Reading an antibody interface on a phage tail assembly chaperone

The binder, an antibody Fv, covers a helical surface of a phage tail assembly chaperone from Pokkaliibacter. The surface is rich in arginines, with acidic, polar and a few hydrophobic side chains among them. Every structure and binding outcome here comes from a computer model, and none is an experimental observation.

The target, possibly one domain of the full protein: MTYIHNGQRHSDYSEQYMAEQGIDAETRAAILAQRDYELATLAEQLRTRRNQLLQQADNLINNAIDNGSDPQALRNYRQALRDVPEQEGFPEGVSWPVLPALT

The starting design: VH: EVQLVESGGGLVQPGRSLRLSCAASGFDIYYYDMHWARQVPGKGLEWVSGILEYSNNAEYADSVKGRFAMSRDNAKNSLYLEMNSLRTEDTALYYCAKDPQDMGPSSSDKVDVWGQGTTVTVSS VL: DIQMTQSPSSLSASVGDRVTITCRASQSIKHKLSWYQQKPGKAPKLLINSASKLQSGVPPWFSGSGSGTDFTLTISSLQPEDFATYYCQQRYDDIPTFGQGTKVEIK

Folding the sequences together gives this model.
């Protein structure tokens, strides 16, 4: 995530850094509000993707049960999807679980 | 606003059946982990059954597996617990419960919700 | 099923006391432990999720710690409203079992 101030691109949102760049208090507040909006938007996109993958995982688990196959690897995959919000740095830098039938 | 209301409890003889209902309002039950738990008066909580978010499959405690069937009706936003072959040890106050969800945008997504409970008494 | 064992089963304490309740799992549950408070005649209320994450509206004198098999709920300065029964619950597998409970009574 980045912001632009006086034609320069920045990635440091700390109060100290922004003050050192000469960014006034009103502009710093606006920059932080935009960051909060962008983080919320990213989290919503991640939730949408995770929810679609959860529905897919449930279908695959049902198919395994219907076929008499062991669904445990798929249940582990589902749990990893459910744990996505607990990843360090969330909502940034998400590591998506890999479907067990693929590596 | 977010509410769960259990119903359908009563007095039944051993070997008989009952169906409990849990009506939810203020949220869509498909998107949350939903559970049944029970408690004998003056005793501890026991988890009975649950359906995970986005799942159509229920899980059961060993003590009720094969006798109880949990289901969810998304159109009515309601949970059900069909209790068959009831035993005296099934006598309890039965709660339905919603787990919190960390990825939801609403403050109500982050709170557990329990109903008031419905009493089941299994006695000769 | 994963067995959850709480200790002690009950305790007596005075207002202002530091209270410690432990919960042990029969196998590793990583950090997947919840703590609940239940007052007589009321439904349970979630206090702590993921071993240490305090829920919104829960007083700051509650804290949780631990991972693996051994977990602790701490009430740093017991208040009159904190006399209740406390339950741990593992959330590690699809059968989230409760501990047997710990009753905290006024001394």
């Amino acid at each position: 995530m980045t912001y632009i101030h006086n034609g320069q691109r920045h990635s440091d949102y700390s109060e100290q850094y922004m003050a050192e760049q000469g960014i006034d208090a009103e502009t710093r507040a606006a920059i932080l509000a935009q960051r909060d909006y962008e983080l919320a938007t990213l989290a919503e996109q991640l939730r949408t993707r995770r929810n679609q993958l959860l529905q897919q995982a449930d279908n695959l688990i049902n198919n395994a049960i219907d076929n008499g196959s062991d669904p445990q690897a798929l249940r582990n995959y589902r749990q990893a999807l459910r744990d996505v919000p607990e990843q360090e740095g969330f909502p940034e830098g998400v590591s998506w679980p890999v479907l067990p039938a693929l590596t | 606003e977010v509410q769960l209301v259990e119903s359908g409890g009563g007095l039944v003889q051993p070997g008989r059946s009952l169906r409990l209902s849990c009506a939810a309002s203020g949220f869509d039950i498909y998107y949350y982990d939903m559970h049944w738990a029970r408690q004998v008066p003056g005793k501890g909580l026991e988890w009975v059954s649950g359906i995970l978010e986005y799942s159509n499959n229920a899980e059961y405690a060993d003590s009720v597996k094969g006798r109880f069937a949990m289901s969810r009706d998304n159109a009515k936003n309601s949970l059900y617990l069909e209790m068959n072959s009831l035993r005296t040890e099934d006598t309890a106050l039965y709660y339905c419960a919603k787990d919190p969800q960390d990825m939801g945008p609403s403050s109500s997504d982050k709170v557990d919700v329990w109903g008031q409970g419905t009493t089941v008494t299994v006695s000769s | 099923d994963i067995q959850m064992t709480q200790s002690p089963s009950s305790l007596s304490a005075s207002v202002g006391d530091r209270v410690t309740i432990t919960c042990r799992a029969s196998q590793s549950i990583k950090h997947k432990l919840s703590w609940y408070q239940q007052k007589p005649g009321k439904a349970p209320k979630l206090l702590i999720n993921s071993a240490s994450k305090l829920q919104s509206g829960v007083p700051p004198w509650f804290s949780g710690s631990g991972s693996g098999t051994d977990f602790t709920l701490t009430i740093s300065s017991l208040q009159p409203e904190d006399f209740a029964t406390y339950y741990c619950q593992q959330r590690y597998d699809d059968i989230p079992t409760f501990g047997q409970g710990t009753k905290v009574e006024i001394k």

HC and LC mark the binder's heavy and light chains, each numbered sequentially rather than by an antibody scheme. Residues without a chain label belong to the target. Each mutant is built on and compared with the working design, the best one so far.

HC Ser55, in the second heavy-chain loop, hydrogen-bonds to Asp58. Before I order HC S55Y, should I expect it to bind better or worse?

Prediction: Far worse. The model cannot place this mutant with confidence, so its contacts are unknown. A tyrosine ring may simply be too large for a spot where serine's short hydroxyl reaches the target. The starting design stays.

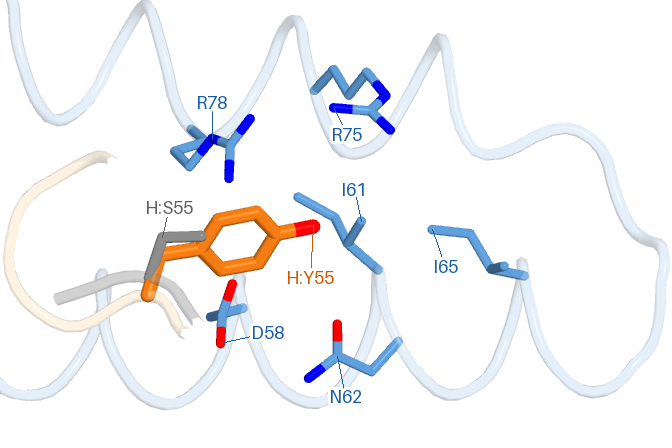
HC S55Y, laid onto the earlier design's pose near Asp58, Asn62 and Arg78, with the old side chain gray, the new one orange and target residues blue. Dashes in these pictures mark polar contacts in a single prediction; a bond that most other predictions lack is treated as absent in the text.

HC Asp33, in the first heavy-chain loop, forms a salt bridge with Arg82. Does HC D33T weaken binding?

Prediction: Yes, it does. Threonine still hydrogen-bonds to Arg82, but HC Glu53 loses its contact with Leu54. A neutral hydroxyl is probably a poor substitute for a carboxylate beside this arginine, and the aspartate is kept.

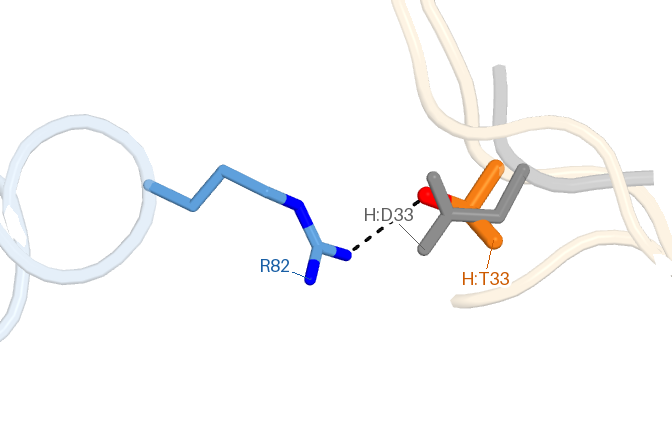
HC D33T beside Arg82.

LC Ser50, in the second light-chain loop, only grazes Glu86. If I drop LC S50R from the panel, do I miss a better binder?

Prediction: Yes, keep it; it should bind better. The longer arginine rests against Glu86. No salt bridge is modelled, but added contact and a positive charge near an acid plausibly both help. This mutant becomes the working design.

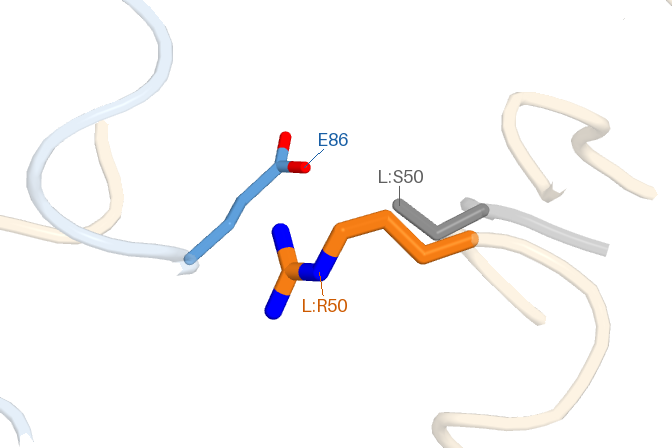
LC S50R beside Glu86.

HC Leu52, in the second heavy-chain loop, lies against Arg82. What does HC L52K do to target engagement?

Prediction: Probably much weaker engagement. No reliable pose emerges. The likely difficulty is that lysine brings a positive charge up to Arg82, with Arg78 also nearby. Leucine stays.

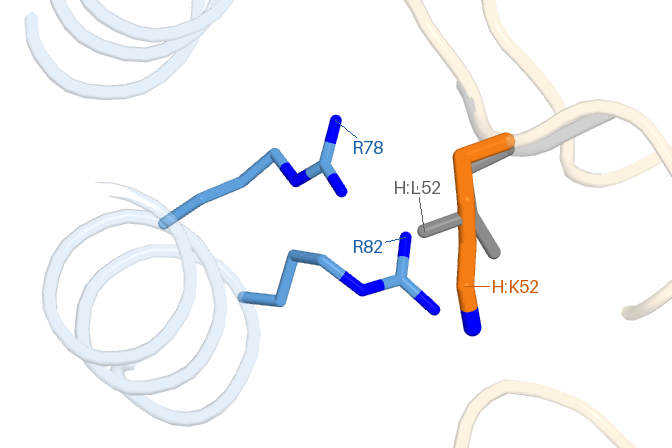
HC L52K, laid onto the earlier design's pose near Arg78 and Arg82.

LC Tyr92, in the third light-chain loop, has no consistent contact with the target. Does LC Y92R bind better or worse than the working design?

Prediction: Better; modelled binding improves. The arginine brushes Gln79 and Asp83, and HC Asn57 gains a hydrogen bond to Asp58. Attraction to Asp83 may contribute, though such light contact does not fully explain the gain. The change joins LC S50R in the working design.

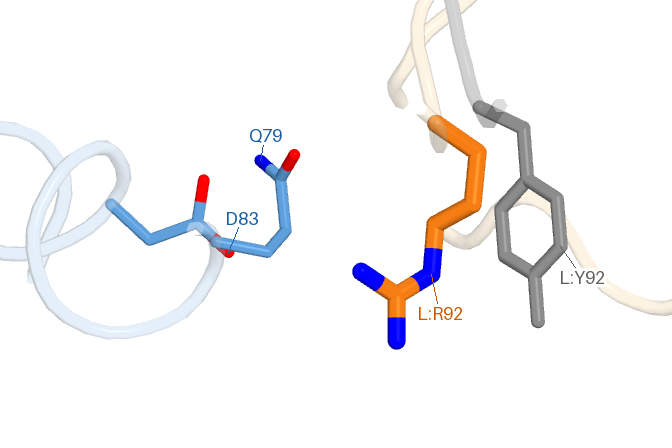
LC Y92R near Gln79 and Asp83.

HC Pro105, in the third heavy-chain loop, now just skims Arg47. Is binding weakened by HC P105V?

Prediction: Yes, it is. Valine makes only a glancing contact with Glu44. HC Asp102 settles against Pro85, close to the like-charged Glu86, and HC Met103 reaches Leu46. Proline's rigid backbone may hold the loop in a more favorable shape, so the cost could be indirect. Proline is retained.

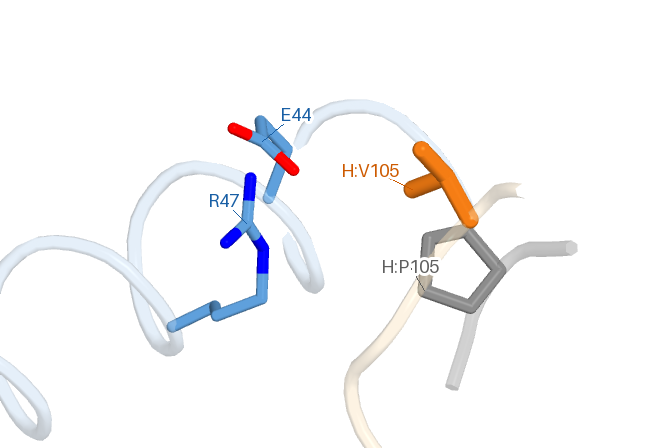
HC P105V with Glu44 and Arg47.

Neither HC Tyr31, in the first heavy-chain loop, nor HC Gln101, in the third, keeps a hold on the target. Would skipping HC Y31K+Q101D mean missing a better binder?

Prediction: Yes; the pair is expected to bind better. HC Asp101 forms a salt bridge with Arg47, HC Lys31 finds no lasting partner, and neighboring HC Tyr30 comes to rest on Gln55. The new charge pair is an appealing explanation, but neither change is tested alone, so the credit stays with both. They enter the working design together.

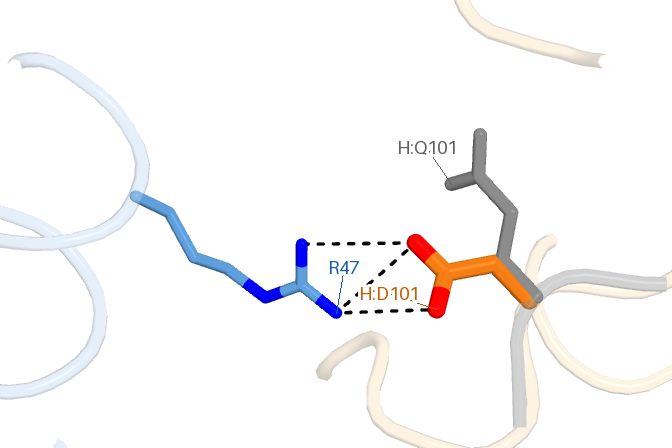
HC Q101D beside Arg47.

HC Leu52 still leans on Arg82. What follows for engagement from HC L52D?

Prediction: Probably weaker engagement. The aspartate does form a salt bridge with Arg82, but HC Asp33 loses its own. Contacts from HC Tyr30 to Gln55 and HC Glu53 to Leu54 also go, despite new hydrogen bonds to Asn51 and Gln55. Another acid seems to compete for an arginine that already has partners. With the lysine result, this suggests that the position prefers an uncharged side chain, and leucine remains.

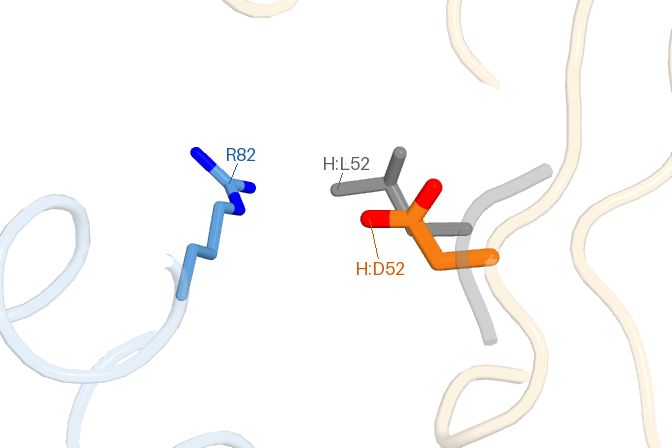
HC L52D beside Arg82, with the old binder laid onto the new pose.

HC Tyr54, in the second heavy-chain loop, hydrogen-bonds to Asn51 and lies across Asn51, Leu54 and Gln55. If I order HC Y54G, do I get a better or a worse binder?

Prediction: Worse; computed binding drops. Glycine hardly reaches those residues. HC Glu53 gives up Leu54 and its salt bridge with Arg82, picking up Arg47, and HC Tyr30 leaves Gln55. The ring probably both covers this patch and positions its neighbors. The change is not carried forward.

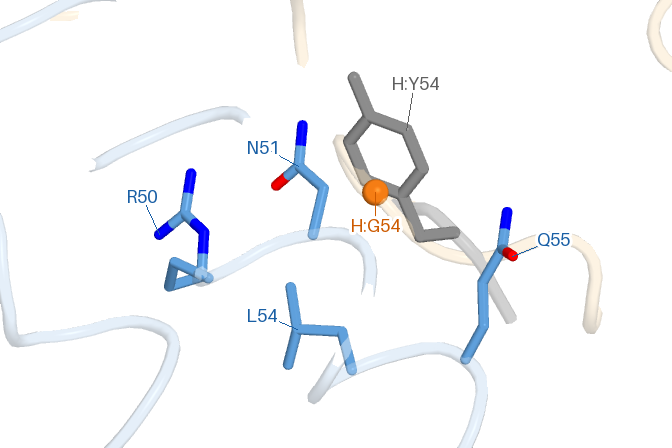
HC Y54G with Arg50, Asn51, Leu54 and Gln55.

HC Asp33 remains paired with Arg82. Does HC D33Y weaken binding?

Prediction: Yes, it should. Tyrosine makes only faint contact with Arg82. HC Leu52 gains contact with Arg78, but HC Glu53 loses Leu54 and its salt bridge with Arg50. Since a small and a large neutral replacement both fall short, the negative charge is probably what counts. Aspartate stays.

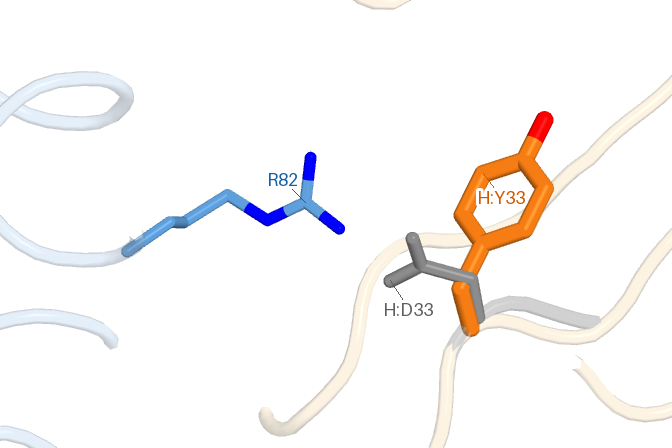
HC D33Y beside Arg82.

LC Asp94, in the third light-chain loop, forms salt bridges with Arg75 and Arg78. I'm tempted to leave out LC D94S. Would I miss a better binder?

Prediction: No, it should bind about the same. Serine holds on to neither arginine, while HC Glu53 and HC Tyr54 gain backbone hydrogen bonds with Arg78, and HC Tyr30 hydrogen-bonds to Gln55. These may compensate, or the original bridges may be worth little, as is common for charge pairs exposed to water. The working design is unchanged.

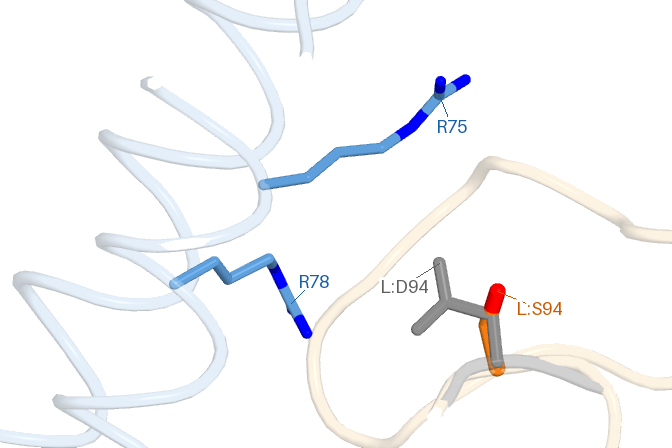
LC D94S with Arg75 and Arg78.

HC Tyr54 still spans Asn51, Leu54 and Gln55, with its hydrogen bond to Asn51. How does HC Y54T affect engagement?

Prediction: Probably much weaker engagement. Threonine touches only Asn51 and makes no hydrogen bond to it. Again HC Glu53 loses Leu54 and Arg82, and HC Tyr30 loses Gln55. A hydroxyl apparently cannot stand in for the ring's reach, though the contacts do not explain why threonine fares worse than glycine. Tyrosine is kept.

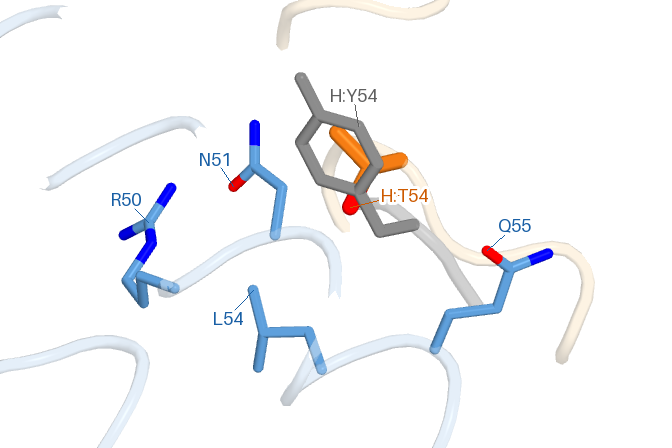
HC Y54T with Arg50, Asn51, Leu54 and Gln55.

In the working design, HC Asp102 and HC Pro105 of the third heavy-chain loop have no persistent target contacts. Is HC D102W+P105V a better or a worse binder?

Prediction: Worse; expected binding falls. Tryptophan lies on Pro85, valine reaches Leu39, Ala40 and Pro91, and HC Met103 adds Leu46, Arg47 and Arg50. Meanwhile HC Asn57 loses its hydrogen bond to Asp58, and HC Glu59 its salt bridge with Arg75. The extra packing may come at the price of a shifted fit. HC P105V also fares worse alone, on an earlier design, so the tryptophan's own effect is unknown. Neither change is adopted.

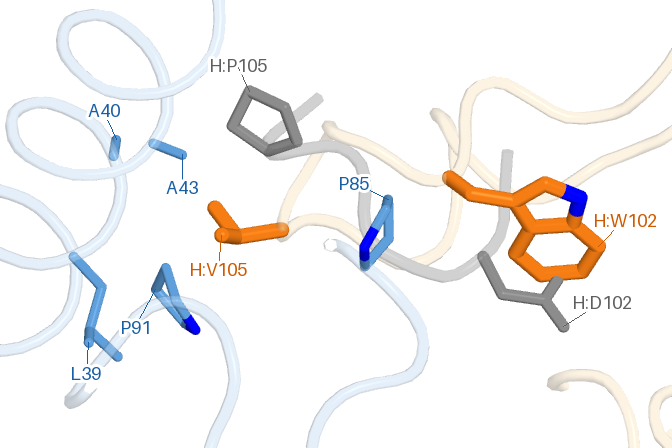
HC D102W+P105V with Leu39, Ala40, Pro85 and Pro91, with the old binder laid onto the new pose.

HC Met103, in the same loop, sits against Pro85. Does HC M103F cost any binding?

Prediction: No, binding looks unaffected. Phenylalanine keeps Pro85 and adds Glu86, while HC Tyr30 and HC Tyr54 lose their packing against Gln55. Either hydrophobic side chain seems to serve here, with gains and losses perhaps cancelling. Methionine stays.

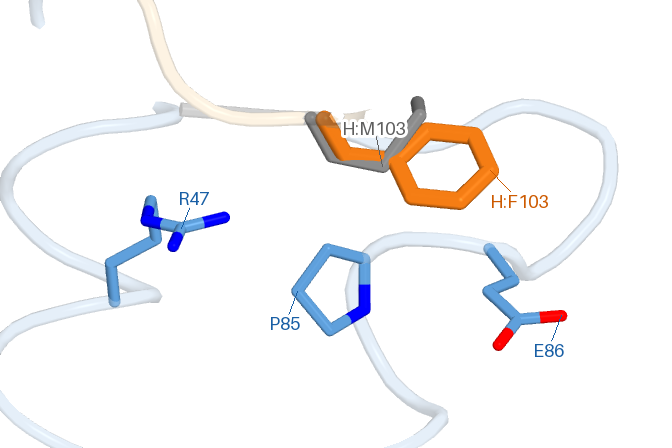
HC M103F with Arg47, Pro85 and Glu86.

HC Leu52 continues to rest against Arg82. Would dropping HC L52F from the panel mean losing a better binder?

Prediction: No, its modelled binding is about the same. The ring lies against both Arg78 and Arg82, and HC Glu59 gains a salt bridge with Arg78, but HC Glu53 loses Arg82 and Leu54. Unlike lysine and aspartate, phenylalanine preserves the uncharged surface that this position appears to need. With no advantage to it, leucine is retained.

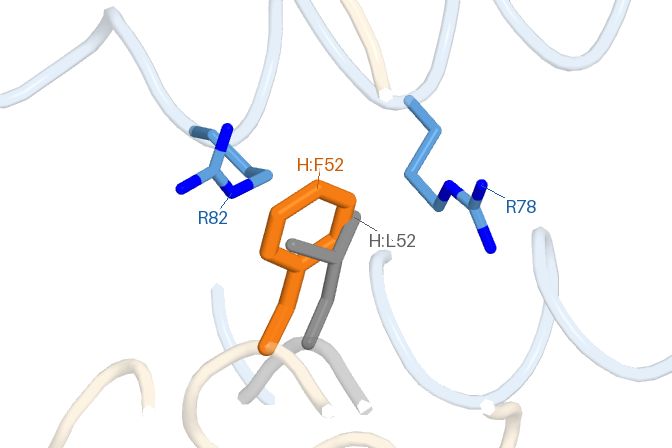
HC L52F with Arg78 and Arg82.

HC Glu59, in the second heavy-chain loop, forms a salt bridge with Arg75. What is the consequence of HC E59V for engagement?

Prediction: Probably no change. Valine has no stable target contact, and LC Asp94 also loses its bridges to Arg75 and Arg78. As with LC D94S, backbone hydrogen bonds with Arg78 and a hydrogen bond to Gln55 appear. The charge pairs in this corner seem replaceable. The working design stands.

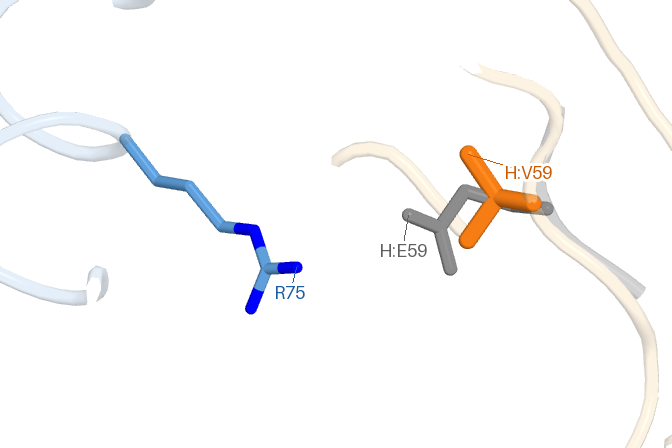
HC E59V near Arg75.

The best design overall carries LC S50R+Y92R and HC Y31K+Q101D. It is predicted to bind far better than the starting design, with a confidently modelled interface.

Its sequence: VH: EVQLVESGGGLVQPGRSLRLSCAASGFDIYKYDMHWARQVPGKGLEWVSGILEYSNNAEYADSVKGRFAMSRDNAKNSLYLEMNSLRTEDTALYYCAKDPDDMGPSSSDKVDVWGQGTTVTVSS VL: DIQMTQSPSSLSASVGDRVTITCRASQSIKHKLSWYQQKPGKAPKLLINRASKLQSGVPPWFSGSGSGTDFTLTISSLQPEDFATYYCQQRRDDIPTFGQGTKVEIK

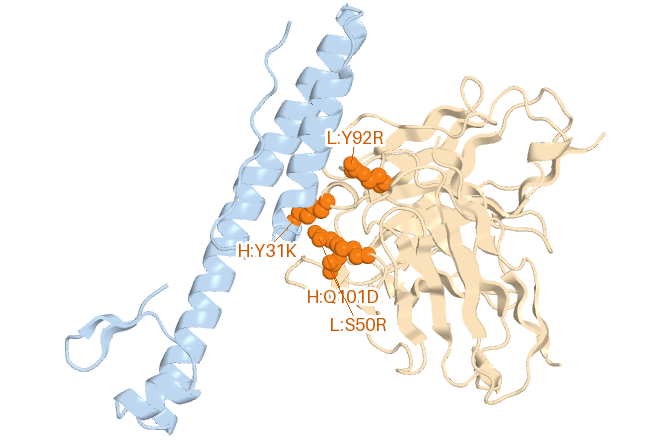
The whole final complex, with the target pale blue, the binder pale orange and the side chains that differ from the start as orange spheres.

What does this target want from a binder? The predictions favor a core built on the first and second heavy-chain loops: an acid at HC 33 for Arg82, an uncharged leucine or phenylalanine at HC 52, tyrosine at HC 54 across Asn51, Leu54 and Gln55, and a small serine at HC 55 for Asp58. HC Glu53 bridges Arg50 and Arg82 in the model, although it is never varied itself.

Around that core, the predictions favor arginines at LC 50 and LC 92, facing Glu86 and Asp83, and the pairing of HC Lys31 with HC Asp101, whose acid meets Arg47. Methionine or phenylalanine suits HC 103 against Pro85, and the acids at HC 59 and LC 94 each look dispensable when replaced singly. The predictions argue against either charge at HC 52, a neutral residue at HC 33, a small one at HC 54, a bulky ring at HC 55, and valine in place of HC Pro105. They favor new contacts at the margins that leave the core undisturbed.